A tryptophan, the only aromatic residue in its patch of surface, marks this site on the target, isochorismatase. The rest of the patch is largely loops, mixing prolines and other nonpolar residues with charged side chains.

Target sequence: MLLQAEQCSLLIIDMQERLMPVIDQGEAVLAANCKLAQAARLLEVPVLATEHHVRALGTTLAPLRDSIDATFQKMAFGAMREPGFEAWLPASRRTLVVTGCEAHVCVLQTVLGLREHGWQVALVADAAGSRKPADHHAALRRMRAAGAQIVTSEMVMFEWMQTCEHPRFREVLRLVK

The binder is a helical minibinder of 63 residues, starting from: VDFRAMTPEERFKAVLRMSRAIRAEVPDGEKKAHAERALEEIRRQLGAGSDDYRNARFFLADV

Predicted structure:
Amino acid sequence: MLLQAEQCSLLIIDMQERLMPVIDQGEAVLAANCKLAQAARLLEVPVLATEHHVRALGTTLAPLRDSIDATFQKMAFGAMREPGFEAWLPASRRTLVVTGCEAHVCVLQTVLGLREHGWQVALVADAAGSRKPADHHAALRRMRAAGAQIVTSEMVMFEWMQTCEHPRFREVLRLVK
Amino acid sequence: VDFRAMTPEERFKAVLRMSRAIRAEVPDGEKKAHAERALEEIRRQLGAGSDDYRNARFFLADV
């Protein structure tokens, strides 16, 4: 199914100060997240974030903070296991475009929980990361098997725009290039 | 602003735009007051039990 901006929220999982330094290709993962978040703002898609155990891991990375519309703090690895998370999501936006870290821990468990509860999910492979590449790869396979779409950040941005005649096309294209 | 004249999607976008504008343009010490006034206006027009008010609380309560 093609992604439609009016049905999506961007969910950035646990991209926090003391986690990101150990993520494989963490700078590229962060760059993809910043581009997606800025595109989401231009295209009027809500930008949501989770933060795990803030005392231990810090808050969301500074380059992302100004793009985020709402943050949910949790202690469970899978956000769907944290009381109040599902009710916190905008009910009218039934597709979640999911990014963040670690792909095989909080991301995986949240995506599987979302799929179990009937949410549509697109997992953005180049915007998700783990300390080890093998964990990232295995997590993507499990999420695909659970019915999540595996996409890249550029796929998301172009599907949201639908046409090169979109009023925001040039602004979003600058983010891609 | 007349929210009752809007479609549900127009209302969602309007609330999102208000939250973003408050965060970007209102001084830190005034943000909560602006958000509370916006929430009350939405509550008055659309009701405390509406999805629109729930969305507004979602985007505006954290300013």

None of these binders has been made or assayed, so every structure and outcome is computed rather than measured. Each variant is built on the current lead, initially the starting design, and compared with it.

What do F12Y and F59N do together? Binder Phe12, in helix 1, rests against target Pro46, Pro90 and Arg93, while binder Phe59, in helix 3, lies against target Pro46 and Asp69.

Prediction: The pair is predicted to weaken binding greatly. Tyr12 keeps the same partners, but Asn59 only grazes Asp69. Binder Phe58 loses most of its packing, and binder Asp62 gains a hydrogen bond to the backbone of target Thr71. Losing nonpolar cover over Pro46 may be the cost, though neither swap is tried alone.

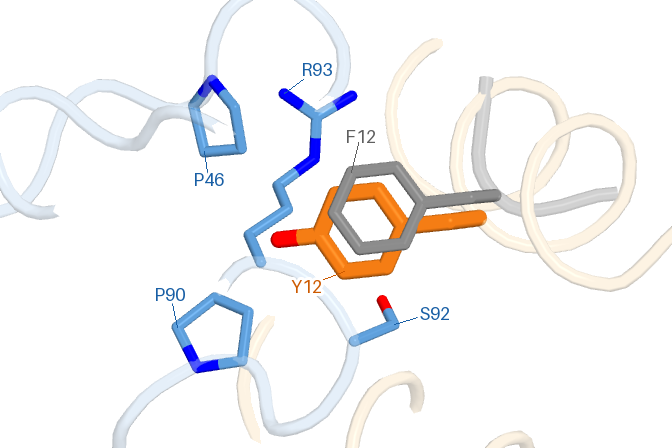
F12Y, with the old side chain in gray, the new one in orange, and target Pro46, Pro90, Ser92 and Arg93 in blue. In every panel, a dashed line is a polar contact in that particular model; only those that persist from model to model count as bonds in the text.

How does R20E fare? Binder Arg20, in helix 1, forms a salt bridge with target Asp69 and hydrogen bonds to the backbone of target Arg41 and Val45. It also leans on Arg41 despite their like charges.

Prediction: This variant comes out far behind in the prediction, with no reliable placement on the target. Glutamate cannot donate those hydrogen bonds, and its charge probably repels Asp69.

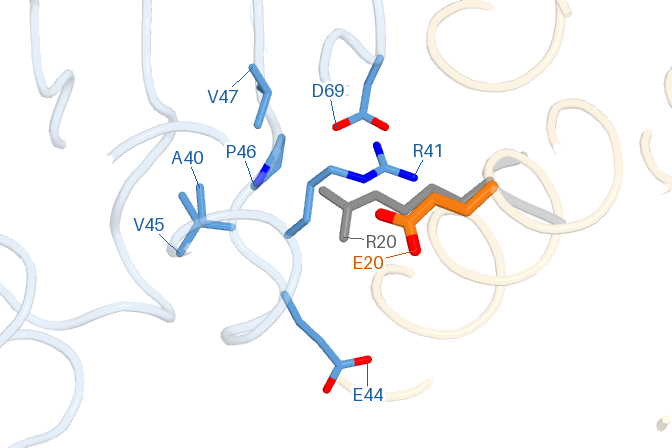
R20E, overlaid on the lead's pose, with target Arg41, Val45 and Asp69.

What about R20P, which puts proline in place of the same binder arginine that links target Arg41, Val45 and Asp69?

Prediction: The swap is predicted to impair binding severely, and no dependable complex emerges. Proline has neither the reach nor the charge of arginine, and it may also distort helix 1.

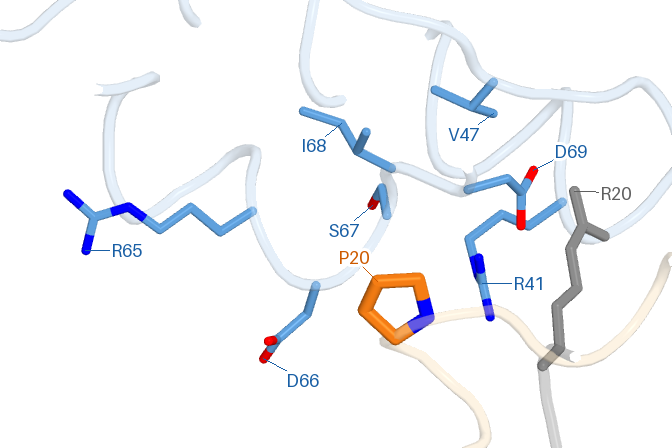
R20P, overlaid on the lead's pose, with target Arg41, Val47, Asp66 and Asp69.

What follows from A38L with D51E? Neither binder Ala38, in helix 2, nor binder Asp51, in helix 3, has a lasting contact with the target.

Prediction: Together they are predicted to boost binding greatly, and both are carried forward. Leu38 stays off the interface, and Glu51 just brushes target Ala91, so the contacts do not explain a gain this large. Leucine might improve the binder's own packing, and glutamate suits a helix better than aspartate, but the credit cannot be assigned.

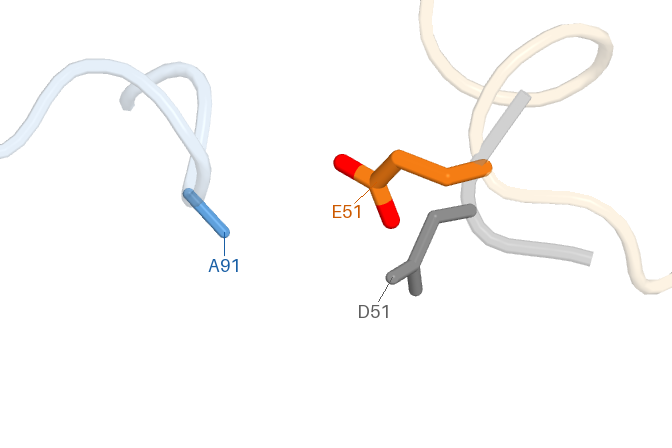
D51E, with target Ala91.

Does R23K matter? Binder Arg23, in helix 1, hydrogen bonds to the backbone of target Asp69 in the starting design but only skims that residue in the current lead.

Prediction: Lysine is predicted to strengthen binding, and this variant becomes the current lead. Lys23 makes the hydrogen bond to the Asp69 backbone. Its shorter side chain may fit the gap more easily while keeping a positive charge near the acid.

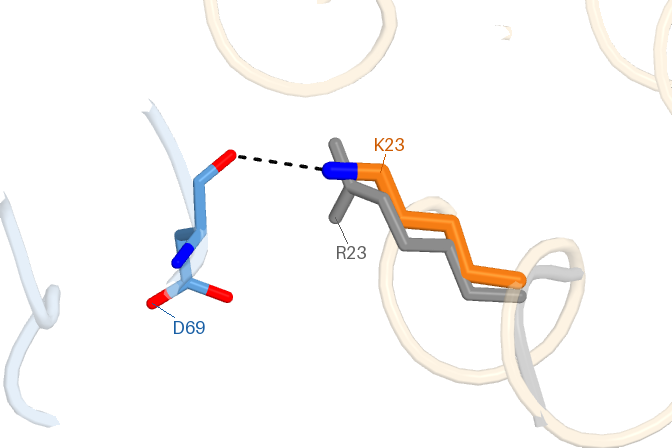
R23K, with target Asp69.

What happens when R20V joins F58I? Binder Arg20 holds target Asp69 and the nearby backbone, while binder Phe58, in helix 3, sits against target Leu48, Ala70, Trp88 and Pro90.

Prediction: The combination is predicted to diminish binding. Val20 retains only packing against Arg41, and Ile58 only against Trp88, while binder Leu16 picks up contact with target Asp69. The loss of arginine's polar bonds is a plausible cause, although the two swaps are not separated here.

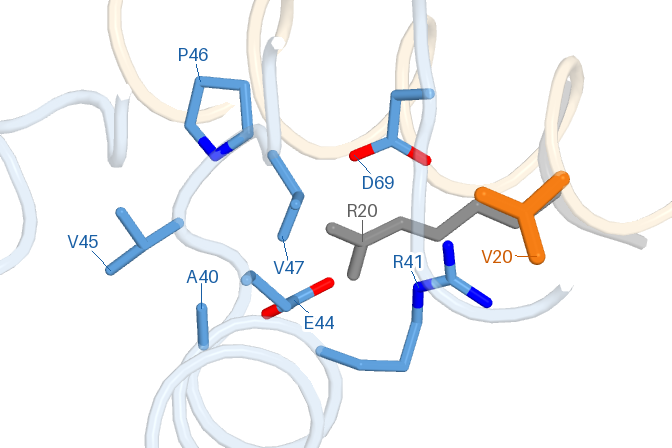
R20V, with target Arg41, Val45 and Asp69.

What is the effect of D52P? Binder Asp52 lies in helix 3 and has no regular partner on the target.

Prediction: The swap is predicted to be harmless but no help, so it is not kept. Pro52 has no partner either. It probably sits near enough to the start of the helix for proline to be tolerated.

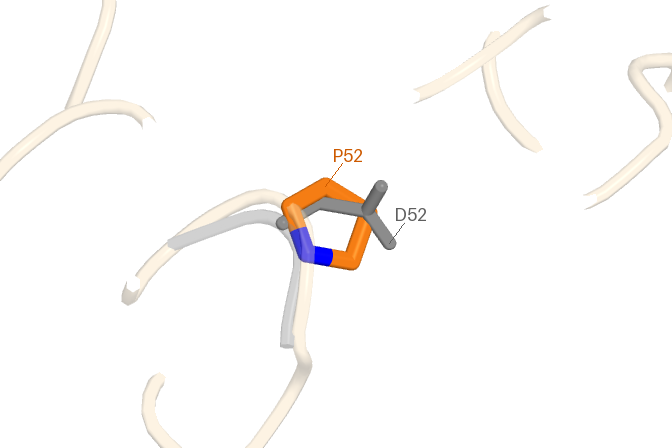
D52P, with no target residue close enough to draw.

How do F12M and R20F fare as a pair? Binder Phe12 covers target Pro46, Pro90 and Arg93, and binder Arg20 bonds to target Arg41, Val45 and Asp69.

Prediction: They are predicted to be very harmful, leaving the binder's position uncertain. Phenylalanine offers bulk without charge or side-chain hydrogen bonds, which probably suits position 20 poorly. Methionine's share in the result is unknown.

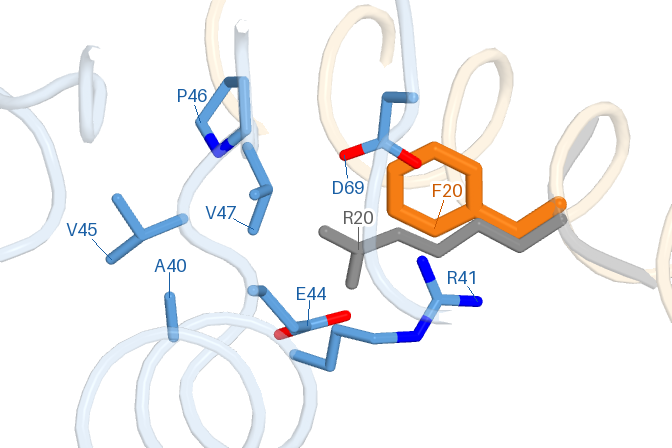
R20F, overlaid on the lead's pose, with target Arg41, Val45 and Asp69.

What does F3W change? Binder Phe3 sits in a loop near the start of the chain and makes no persistent target contact.

Prediction: Binding is predicted to stay about level, and the current lead stands. Trp3 does not engage the target either, so the larger ring presumably has nothing to add.

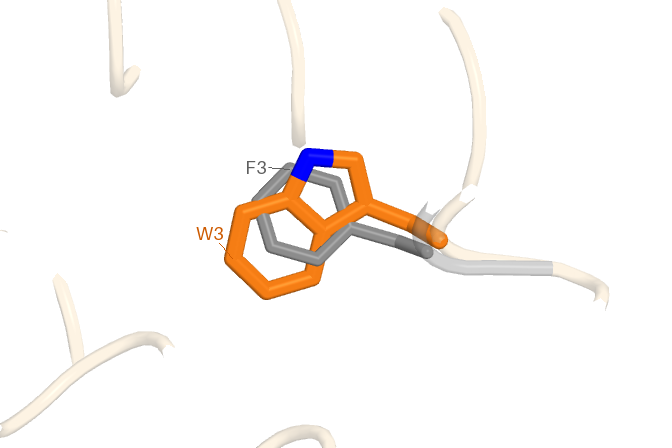
F3W, with no target residue close enough to draw.

Where does R17W land? Binder Arg17, in helix 1, forms a salt bridge with target Glu44.

Prediction: It comes out behind in the prediction. Trp17 lies against target Arg41 and Glu44 and hydrogen bonds to Glu44, while binder Lys13 takes up a salt bridge with that glutamate. These new contacts apparently do not repay the loss of the original charge pair.

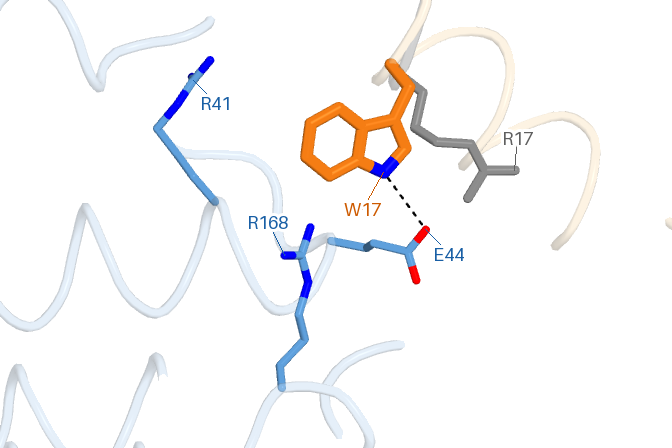
R17W, with target Arg41, Glu44 and Arg168.

What comes of R20Y? It places a ring with a hydroxyl group where binder Arg20 reaches target Asp69 and the backbone of target Arg41 and Val45.

Prediction: Tyrosine is predicted to weaken binding sharply. Tyr20 rests on Arg41 and hydrogen bonds to the backbone of target Asp66, but the salt bridge and the original backbone bonds are gone. A neutral hydroxyl seems a poor substitute for arginine's charged, branching tip.

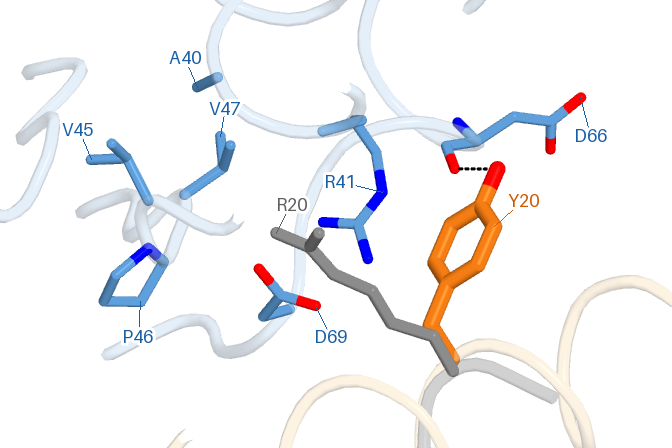
R20Y, with target Arg41, Val45, Asp66 and Asp69.

How does the design respond to F58A? The ring of binder Phe58 contacts target Leu48, Ala70, Trp88 and Pro90.

Prediction: Alanine is predicted to improve binding and is carried forward. Ala58 makes only glancing contact with target Asp69, Ala70 and Trp88. Binder Glu51, however, now settles against target Ala91 and hydrogen bonds to the backbone of Ala91 and Ser92, while binder Arg54 loses its bond to the backbone of target Ala87. Removing the ring may let helix 3 sit more favorably against that loop, a reminder to look beyond the swapped residue.

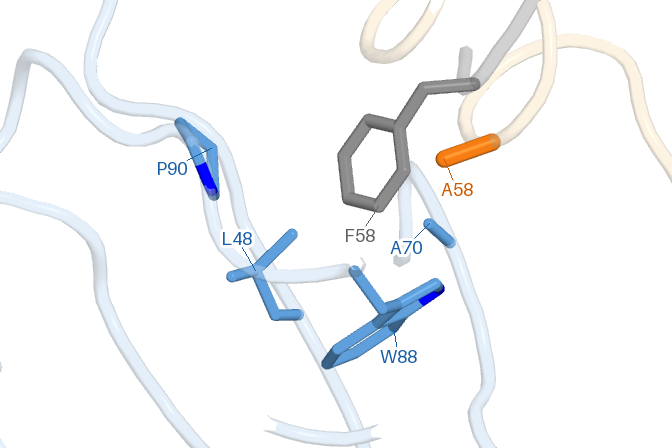
F58A, with target Leu48, Ala70, Trp88 and Pro90.

What do L16N and R20V do in helix 1? Binder Leu16 lies against target Glu44 and Pro46, one turn from binder Arg20 and its bonds to target Arg41, Val45 and Asp69.

Prediction: The pair is predicted to diminish binding greatly, and the modelled binder finds no definite seat. Valine cannot make arginine's polar bonds, and asparagine is a poor match for a proline ring, so either or both may contribute.

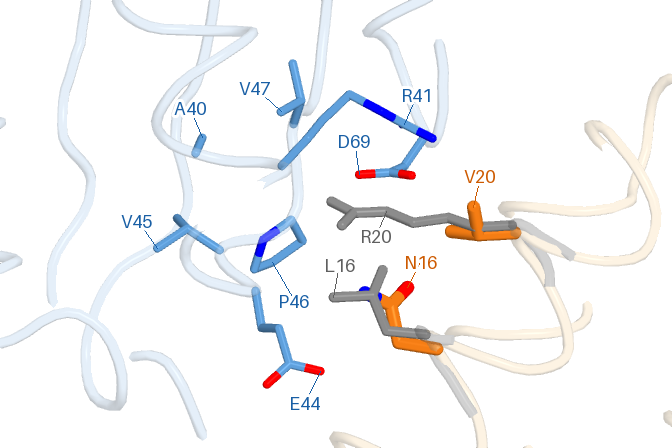
R20V and L16N, overlaid on the lead's pose, with target Arg41, Glu44, Pro46 and Asp69.

And R20D? Here aspartate replaces the binder arginine that pairs with target Asp69 and bonds to the neighboring backbone.

Prediction: This swap is predicted to be very harmful, with no trustworthy bound arrangement. As with glutamate, the likely trouble is an acid facing an acid, with no donor left for the target's backbone carbonyls.

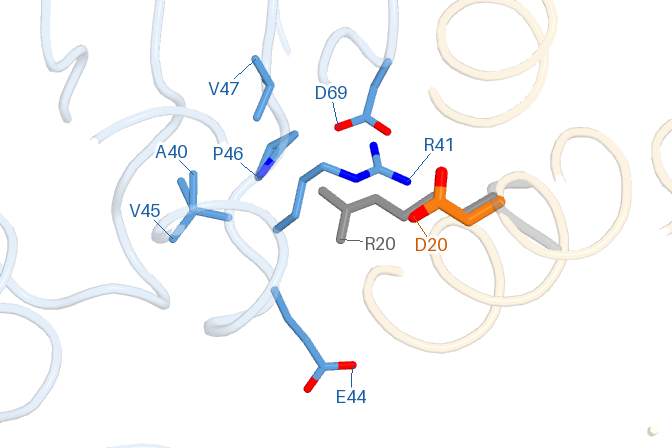
R20D, overlaid on the lead's pose, with target Arg41, Val45 and Asp69.

What does A58S bring? Binder Ala58 lightly touches target Asp69, Ala70 and Trp88.

Prediction: The variant comes out about even in the prediction, and alanine stays. Ser58 has the same faint contacts, which suggests that either small side chain fits and that the hydroxyl adds little.

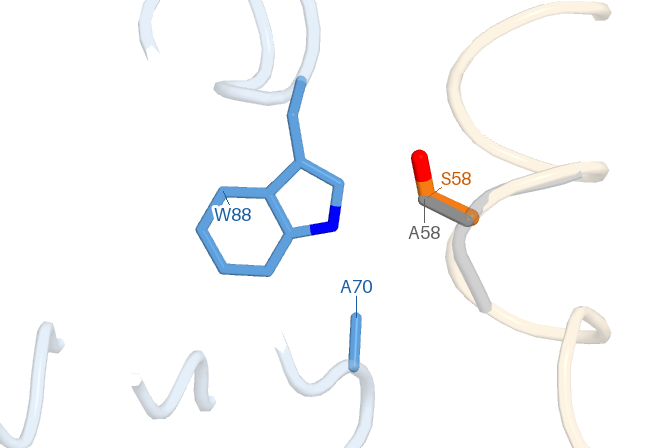
A58S, with target Ala70 and Trp88.

What results from R20Y with E51F? Binder Arg20 engages target Arg41, Val45 and Asp69. Binder Glu51 nestles against target Ala91 and Ser92, hydrogen bonding to their backbone and to the serine side chain.

Prediction: These swaps are predicted to impair binding severely, and the binder cannot be placed with any certainty. Both remove polar groups that tie it to the target. R20Y alone already carries a large predicted penalty, so the effect of E51F remains unclear.

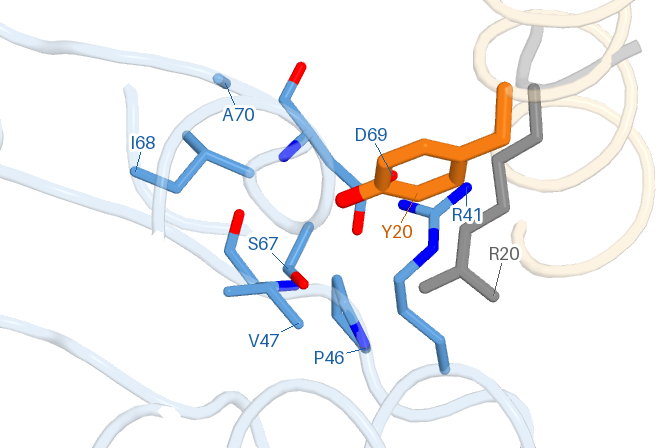
R20Y, overlaid on the lead's pose, with target Arg41, Pro46, Ile68 and Asp69.

The best design overall carries R23K, A38L, D51E and F58A. It comes out far ahead of the start in the prediction, with a confidently modelled interface.

Final sequence: VDFRAMTPEERFKAVLRMSRAIKAEVPDGEKKAHAERLLEEIRRQLGAGSEDYRNARAFLADV

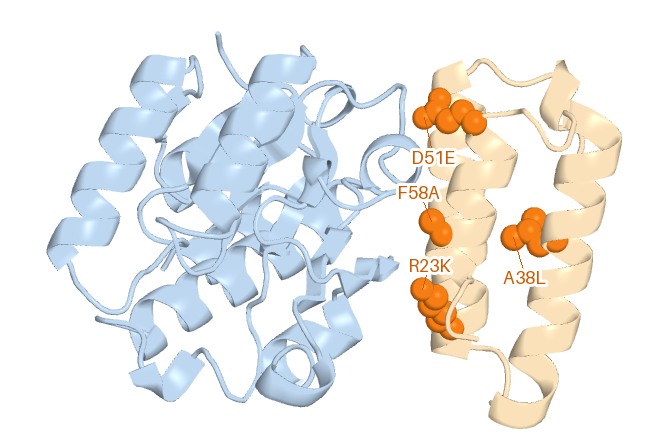
The whole final complex, with the target in pale blue, the binder in pale orange, and side chains that differ from the start as orange spheres.

Against this target, the predictions favor positive side chains along binder helix 1, facing the acidic loop residues. The clearest case is binder Arg20, which pairs with target Asp69 while bonding to the backbone of target Arg41 and Val45. Arginine is also preferred over tryptophan at binder position 17, opposite target Glu44, and lysine over arginine at position 23, beside the Asp69 backbone. Binder Glu9 supplies the opposite charge for target Arg93, though it is never varied.

Binder Phe12, Leu16 and Phe59 provide nonpolar cover around target Pro46 and appear worth keeping, although each is changed only alongside another swap. In helix 3, the predictions favor a small residue, alanine or serine, at position 58 beside target Trp88, together with a Glu51 that reaches target Ala91 and Ser92. The benefit of that glutamate is not separated from that of binder Leu38.

Above all, the predictions argue against replacing binder Arg20 with an acid, a proline or an aromatic ring, and valine also falls behind in both pairings tried. They likewise caution against choosing bulk simply to gain contacts, as the rings at binder positions 17 and 58 show.